# Editing a minibinder against a ribonuclease P protein

The target, the ribonuclease P protein component of a candidate division WOR-3 bacterium: MRESLKRVEIVRHRRAVISIAQQGKRIVSPLFTLKYLKTETHNPARRIAFHLSSKIHGAVIRNLLKRRLREIYRRNKEWLPAGYDYIVQVRPGAENLSYEALKQEIRKLFWGVSACSQDSSCS

The starting design, a minibinder of 63 residues: QNEEYEELKERLSKELGELLEKMLEEEDEEVIKEFVKVFEEILEKVGEEALDEAFEKNGFFFP

Here is the predicted structure of the unmutated complex.
Amino acid sequence: MRESLKRVEIVRHRRAVISIAQQGKRIVSPLFTLKYLKTETHNPARRIAFHLSSKIHGAVIRNLLKRRLREIYRRNKEWLPAGYDYIVQVRPGAENLSYEALKQEIRKLFWGVSACSQDSSCS
Amino acid sequence: QNEEYEELKERLSKELGELLEKMLEEEDEEVIKEFVKVFEEILEKVGEEALDEAFEKNGFFFP
């Protein structure tokens, strides 16, 4: 039993996936699909999850990709607006990019959120 | 008993993963409804820890 983490918070994060799927905005690129939804709280935090497509094969490759994505996000959190929940689906092909190319593709994806979420004319 | 639980957990986890993939790739209300059904069935019949395992097994992770 992990008493250091509240079960309510864990289930709440998983339920956010449903809300994002039902109501979230969607940005599609060749290597990613991003869905995002404004949180119901005024907490300025941001929550993000990644989903690696099942079509990306190989434990070594998948683990490397996970490590790179974690590092890119942790070092560049400010690229994403606070106050939203995010899901990034990583599509086949992303595993073939260099670290810098992957980083630049993520930056472009996140820029799309900032451009639209802060300007009502982007509707 | 434990075998039935593990078989149910594994079956529902696989279903969740397939629907999760489709739900993120497509904008299809039917897929979302099916995902919700499996999501709730996992919580009711297998539990919260099994739900977490199902997400992780199916490539979902938090940085």

The site spanned the target's helices and its sheet. The binder's first helix lay against target H51 and the loop at S53 and S54, while its second and third helices met the arginine-rich target helix carrying R7, R14, R15 and I18. The binder's last residues formed a short strand beside target F50, with side chains reaching toward K66, L69, R70 and Y73.

All structures and binding outcomes here were computed, and none was measured. Each variant was built on the best design so far and compared with it.

## L51V

Binder L51, in the third helix, rested against target R14. Shortening it to valine was predicted to diminish binding.

V51 still met R14, and binder F55 gained a contact with target V17, so the contacts did not explain the decline. Valine has less reach than leucine and suits a helix less well, and either could have mattered. The leucine stayed.

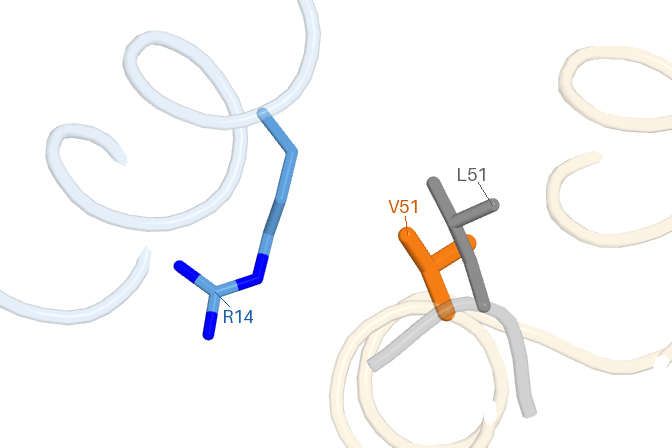
L51V beside target R14, with the old side chain in gray, the new one in orange and target residues in blue. In every panel, a dashed line is a polar contact in that particular model; the text goes by what most predictions agree on, which may be fewer bonds.

## E48L

Binder E48, also in the third helix, lay against target V11. With leucine there, predicted affinity was essentially unchanged.

L48 covered more of the target helix, meeting R7, I10 and V11, and binder E56 gained a salt bridge to target K66. However, binder L20 lost target H51 and binder E21 lost target S53. Gains and losses may have cancelled, and the edit was not kept.

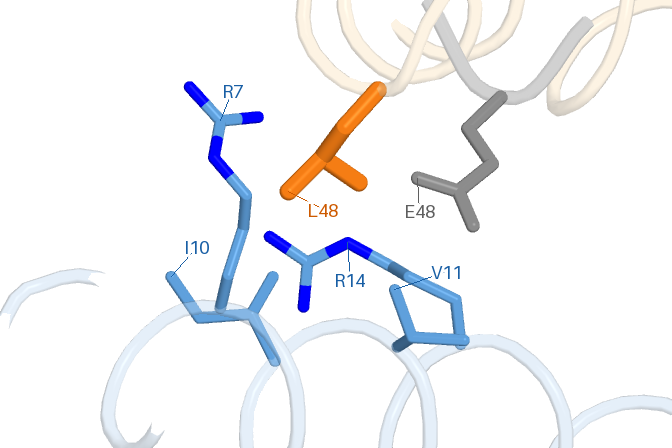
E48L with target R7, I10, V11 and R14.

## E49Q

Binder E49 leaned on target R7 and formed a salt bridge with it. Glutamine, similar in shape but uncharged, made a comparable predicted binder.

Q49 had no lasting contact with the target, which suggested that the bridge had contributed little. Water competes for exposed charges, so such pairs often do. The design retained E49.

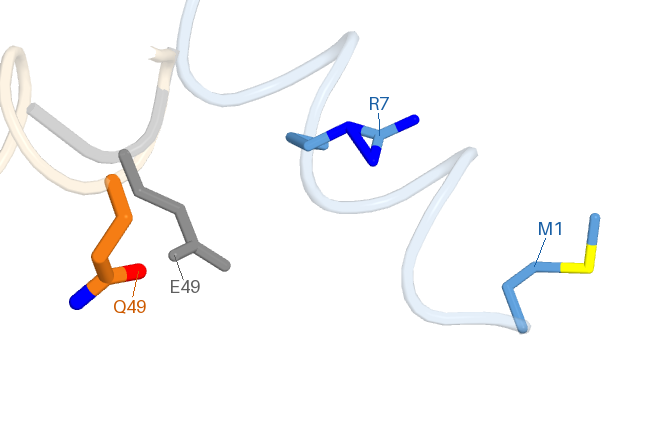
E49Q with target M1 and R7.

## E25T/F61K

Binder E25, in the first helix, hydrogen-bonded through its backbone to target R26. Binder F61, in the strand, paired its backbone with target F50 and set its ring among F50, L52, K66, L69 and R70. When they became threonine and lysine, predicted affinity fell.

T25 only grazed target Q89, and K61 only brushed target A49, F50 and R70, without the backbone pairing. Binder P63 also lost target F50 and Y73. A positive charge probably fitted badly in a greasy pocket edged with basic residues, although the effects of the two edits could not be separated. Both were dropped.

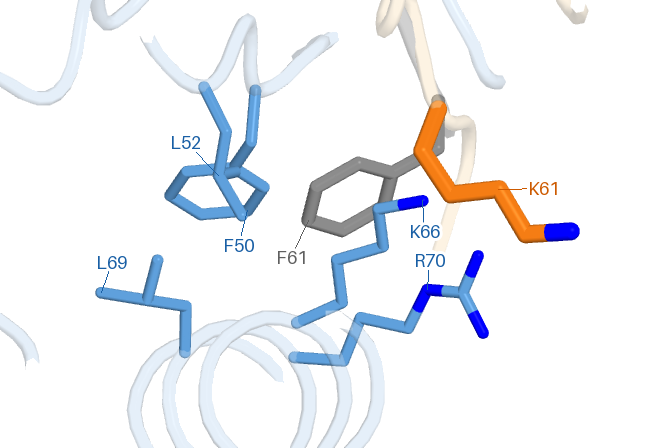
F61K with target F50, L52, K66, L69 and R70.

## E40R

Binder E40, in the second helix, formed a salt bridge with target R15. Reversing its charge left predicted binding about where it was.

R40 made no persistent target contact. The bridge appeared dispensable, and the flexible arginine could presumably turn toward water to avoid repulsion. The edit was set aside.

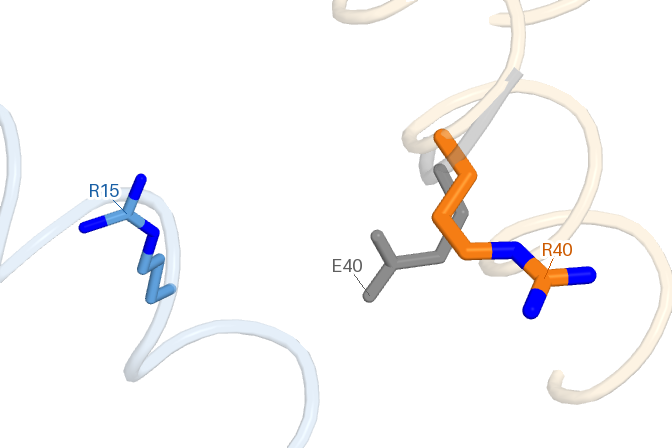
E40R beside target R15.

## P63Q

Binder P63, the last residue, sat against target I48, F50, R70 and Y73. Replacing it with glutamine was predicted to boost binding.

Q63 stayed against I48, R70 and Y73, formed a backbone-to-backbone hydrogen bond with I48, and hydrogen-bonded to both the side chain and the backbone of R70. Proline has no backbone NH to donate, so replacing it probably let the strand pair further along the target's sheet, with the glutamine amide adding polar contacts. Elsewhere, binder E21 gained a hydrogen bond to target S54, binder E56 a salt bridge to target K66, and the backbone of binder F62 a hydrogen bond to target R70. This variant became the best design so far.

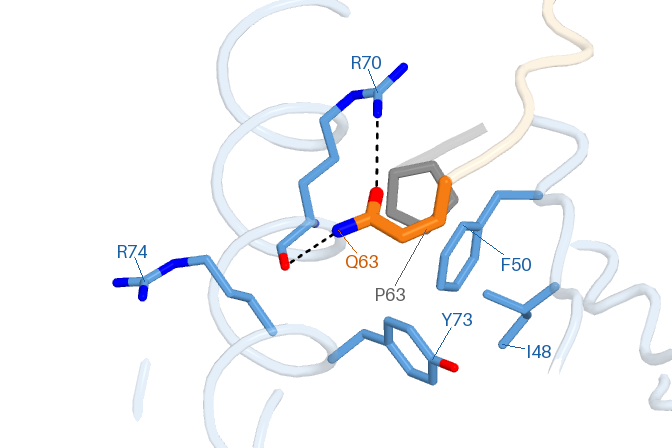
P63Q with target I48, F50, R70, Y73 and R74.

## D52E

Binder D52, in the third helix, formed a salt bridge with target R14. Lengthening it to glutamate made no clear difference to predicted affinity.

E52 lay against target I10 and no longer bridged to R14. Either the new contact compensated or the bridge had been worth little. The aspartate remained.

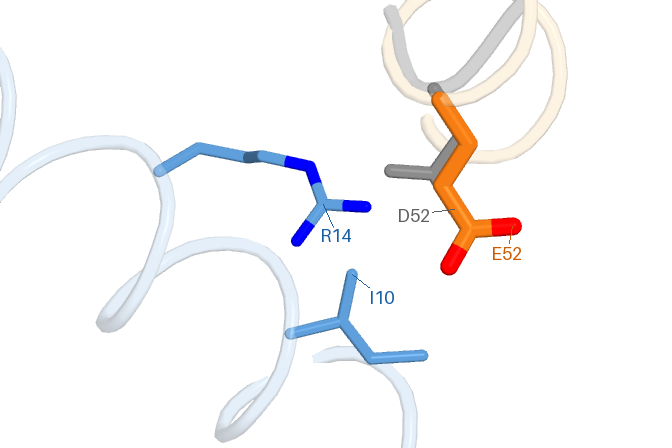
D52E with target I10 and R14.

## V36A/F60V

Binder V36, in the second helix, touched target I18. Binder F60, at the start of the strand, lay against target V17, A49, H51 and I87. The variant with alanine and valine at these positions was a better predicted binder.

A36 still reached I18, while V60 kept only H51. Binder D52 gained a salt bridge to target R7 as binder E49 lost its own, and binder F62 lost its backbone hydrogen bond to target R70. These contacts did not account for the gain. Smaller side chains may have eased crowding, and valine favors strands, but neither edit was tested alone. Both joined P63Q in the best design so far.

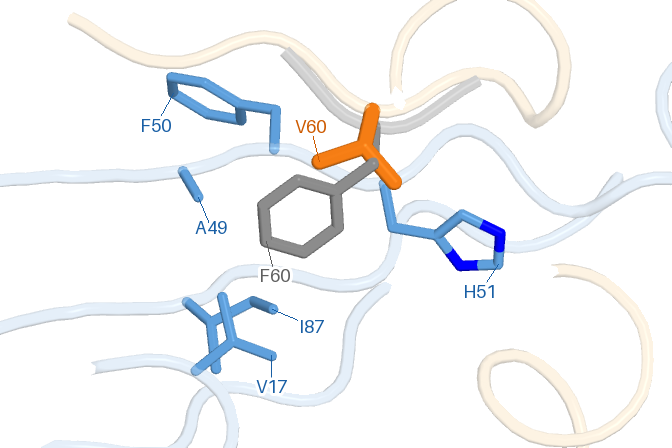
F60V with target V17, A49, F50, H51 and I87.

## L20V

Binder L20, in the first helix, rested on target H51. With valine in its place, predicted affinity held roughly level.

V20 hardly reached H51, and binder E48 and D52 lost salt bridges to target R7, while binder F62 regained its backbone bond to target R70. Other binder residues also covered H51, which may have made the shortening tolerable. The edit was not carried forward.

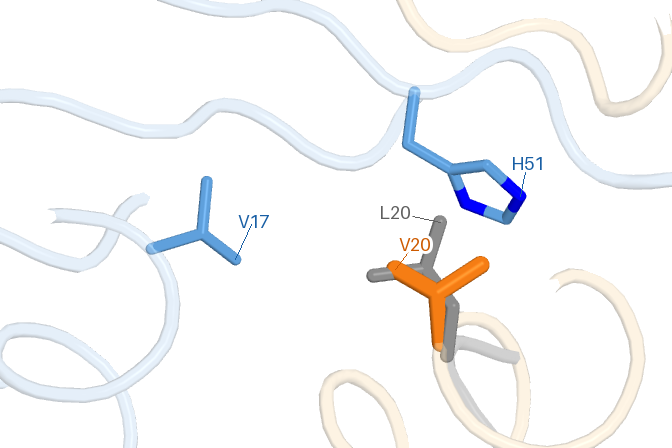
L20V with target V17 and H51.

## E40V

Binder E40, still bridged to target R15, was next changed to valine. The result was neither a better nor a poorer predicted binder.

Like the earlier arginine, V40 did not stay in contact with the target. Reversing and removing the charge had both been neutral, strengthening the inference that this bridge added little. E40 was left in place.

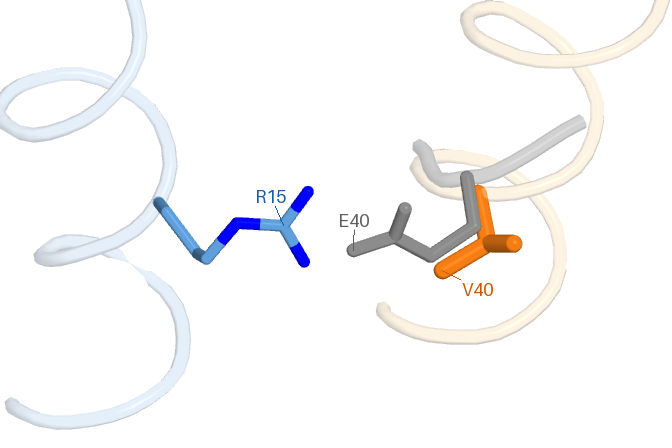
E40V beside target R15.

## M23F

Binder M23, in the first helix, touched target A21. Exchanging it for phenylalanine was predicted to diminish binding.

F23 reached target V17 as well as A21. Binder E25 traded its salt bridge with target K55 for one with R91 and a hydrogen bond to T33, and the backbone of binder N58 bonded to target H51. The added contacts did not explain the decline, though a rigid ring may have fitted less comfortably than flexible methionine. The edit was rejected.

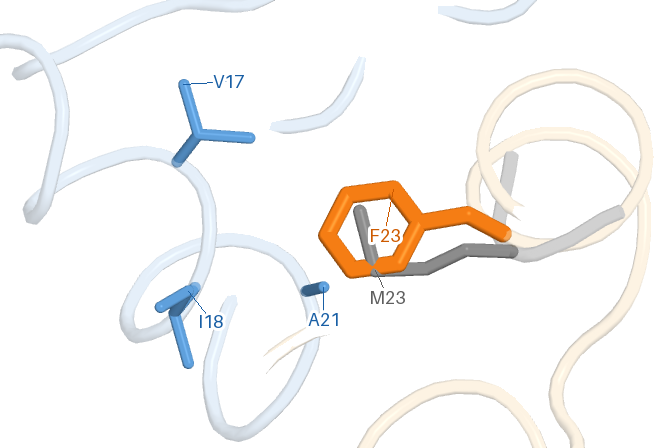
M23F with target V17, I18 and A21.

## E21M/F39W

Binder E21, in the first helix, lay against target H51 and S53 and hydrogen-bonded to S53 and S54, including the backbone of S54. Binder F39, in the second helix, rested on target R14, R15 and I18. With methionine and tryptophan substituted, predicted affinity fell sharply.

M21 only skimmed H51 and S53 and made none of those hydrogen bonds. W39 kept R14 and R15 but lost I18, and binder L51 came away from target R14. Methionine could not stand in for a carboxylate at the serine loop, and the larger ring may have disturbed the fit between helices. Either or both could have caused the loss, and neither was kept.

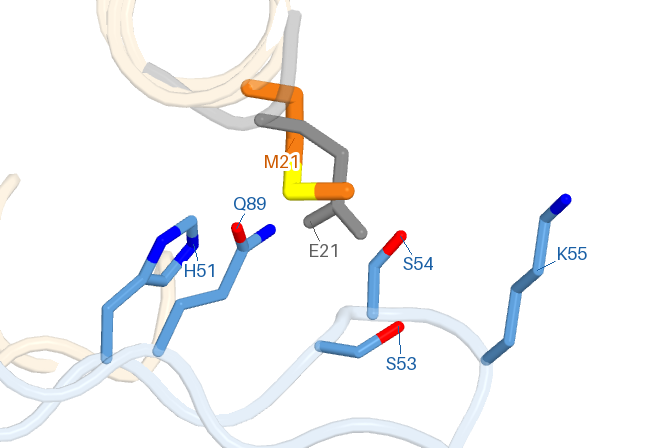
E21M with target H51, S53, S54, K55 and Q89.

## G59L/F62S

Binder G59, in the loop before the strand, made a backbone-to-backbone hydrogen bond with target L52. Binder F62 set its ring against target H13, R14, V17 and A49. Changing them to leucine and serine gave a much poorer predicted binder.

The binder shifted on the target. L59 met target A49 and H51 instead of bonding to L52, while S62 paired with the backbone of target I48 and touched Y73, suggesting that the strand had slipped along the sheet. Binder E21, E25 and E27 lost contacts with target S53, K55 and R26, respectively, and new contacts elsewhere evidently did not compensate. Losing glycine's backbone freedom, the anchoring ring or both may have been responsible. The pair was discarded.

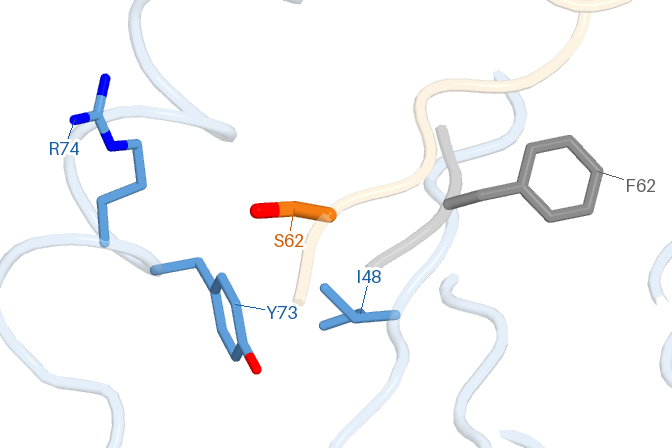
F62S with target I48, Y73 and R74, the old binder laid onto the new pose.

## L24W

Binder L24, in the first helix, sat on target H51, I87 and Q89. Tryptophan there left predicted binding much the same.

W24 spread over target T33, K35, I87, V88 and Q89 and hydrogen-bonded to H51. Meanwhile binder E21 lost target S53, and binder E25 lost its backbone bond to target R26. The ring seemed to gain its contacts at its neighbors' expense, and it was not adopted.

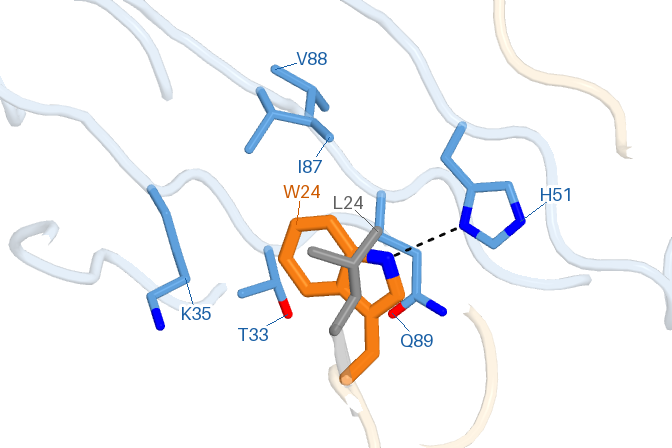
L24W with target T33, K35, H51, I87, V88 and Q89.

## L24Y

The same binder leucine, on target H51, I87 and Q89, was then changed to tyrosine. Predicted affinity fell.

Y24 hydrogen-bonded to the backbone of target V17 and touched V17, A21, K35, I87 and Q89. It no longer met target H51, nor did binder L20, and binder E25 lost its bridge to target K55. Size alone was an unlikely cause, since tryptophan had been tolerated. Leucine and tryptophan both engaged H51, so losing that residue may have been the difference. L24 stayed.

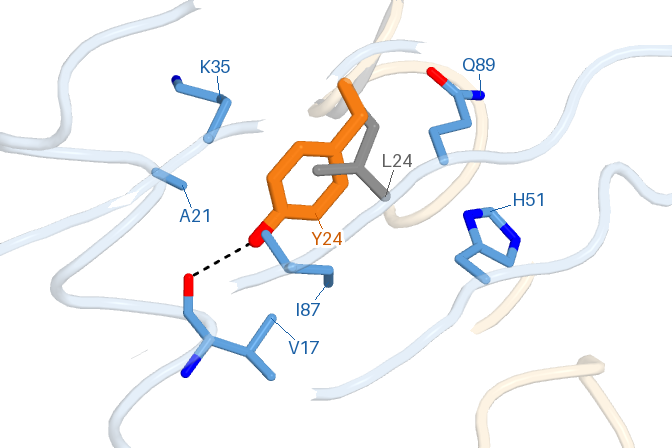
L24Y with target V17, A21, K35, H51, I87 and Q89.

## N58Y

Binder N58, at the end of the third helix, made only glancing contact with target H51, L52 and R62. Tyrosine at this position made a poorer predicted binder.

Y58 came no closer to those residues. Binder E21 lost its close contact with target S53 and a hydrogen bond to S54, and binder E25 lost its bridge to target K55, although binder F62 gained a backbone bond to target R70. The effect was probably indirect, perhaps because asparagine better suited the turn out of the helix. The edit was dropped.

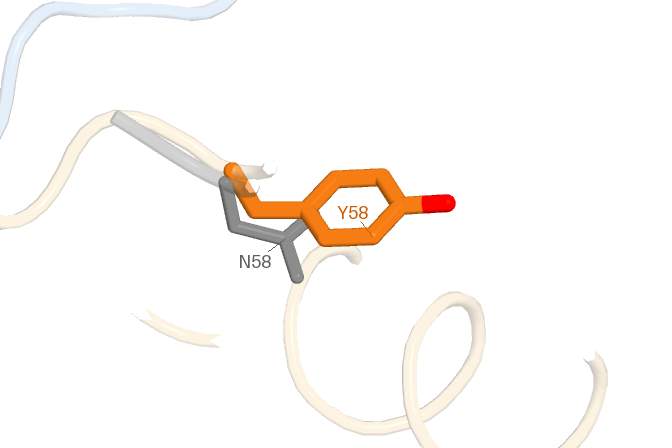
N58Y, with no target residue close enough to be drawn.

## The final design

The best design overall carried V36A, F60V and P63Q: QNEEYEELKERLSKELGELLEKMLEEEDEEVIKEFAKVFEEILEKVGEEALDEAFEKNGVFFQ

It was a better predicted binder than the starting design, and its interface was modelled with confidence.

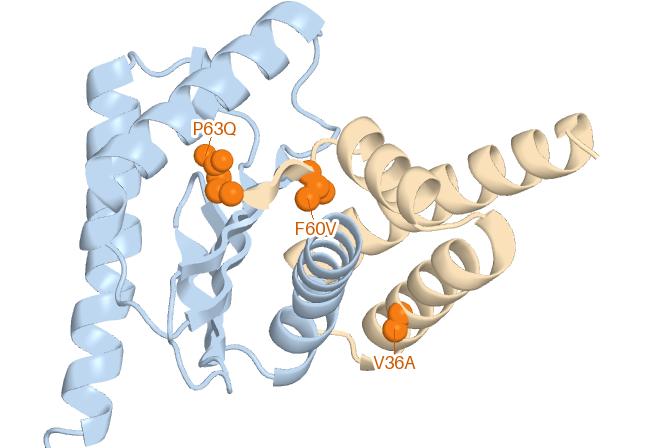
The whole final complex, with the target in pale blue, the binder in pale orange and the side chains that differ from the start as orange spheres.

## What this target wants from a binder

The predictions favored a binder strand paired with the target's sheet, with binder G59, F61 and Q63 bonded to the backbones of target L52, F50 and I48. At binder position 63 they preferred glutamine, with its backbone NH and polar amide, to proline. They also favored keeping G59 and the aromatic rings of F61 and F62, and the smaller A36 and V60 together, though all these positions were edited only in pairs.

In the binder's helices, the predictions favored leucine over valine at 51, methionine over phenylalanine at 23 and asparagine over tyrosine at 58. Position 24 accepted leucine or tryptophan, both of which engaged target H51, but not tyrosine. Binder E21, hydrogen-bonded to the target's serine loop, and F39, against target R14, R15 and I18, were worth preserving, since changing them together was predicted to be very costly.

Although the site was rich in arginine, the salt bridges from binder positions 40, 49 and 52 could each be lost with little predicted effect. The changes to avoid were those that unseated the strand, and the added bulk at binder positions 23, 24 and 58 never raised predicted affinity, even where it reached more of the target.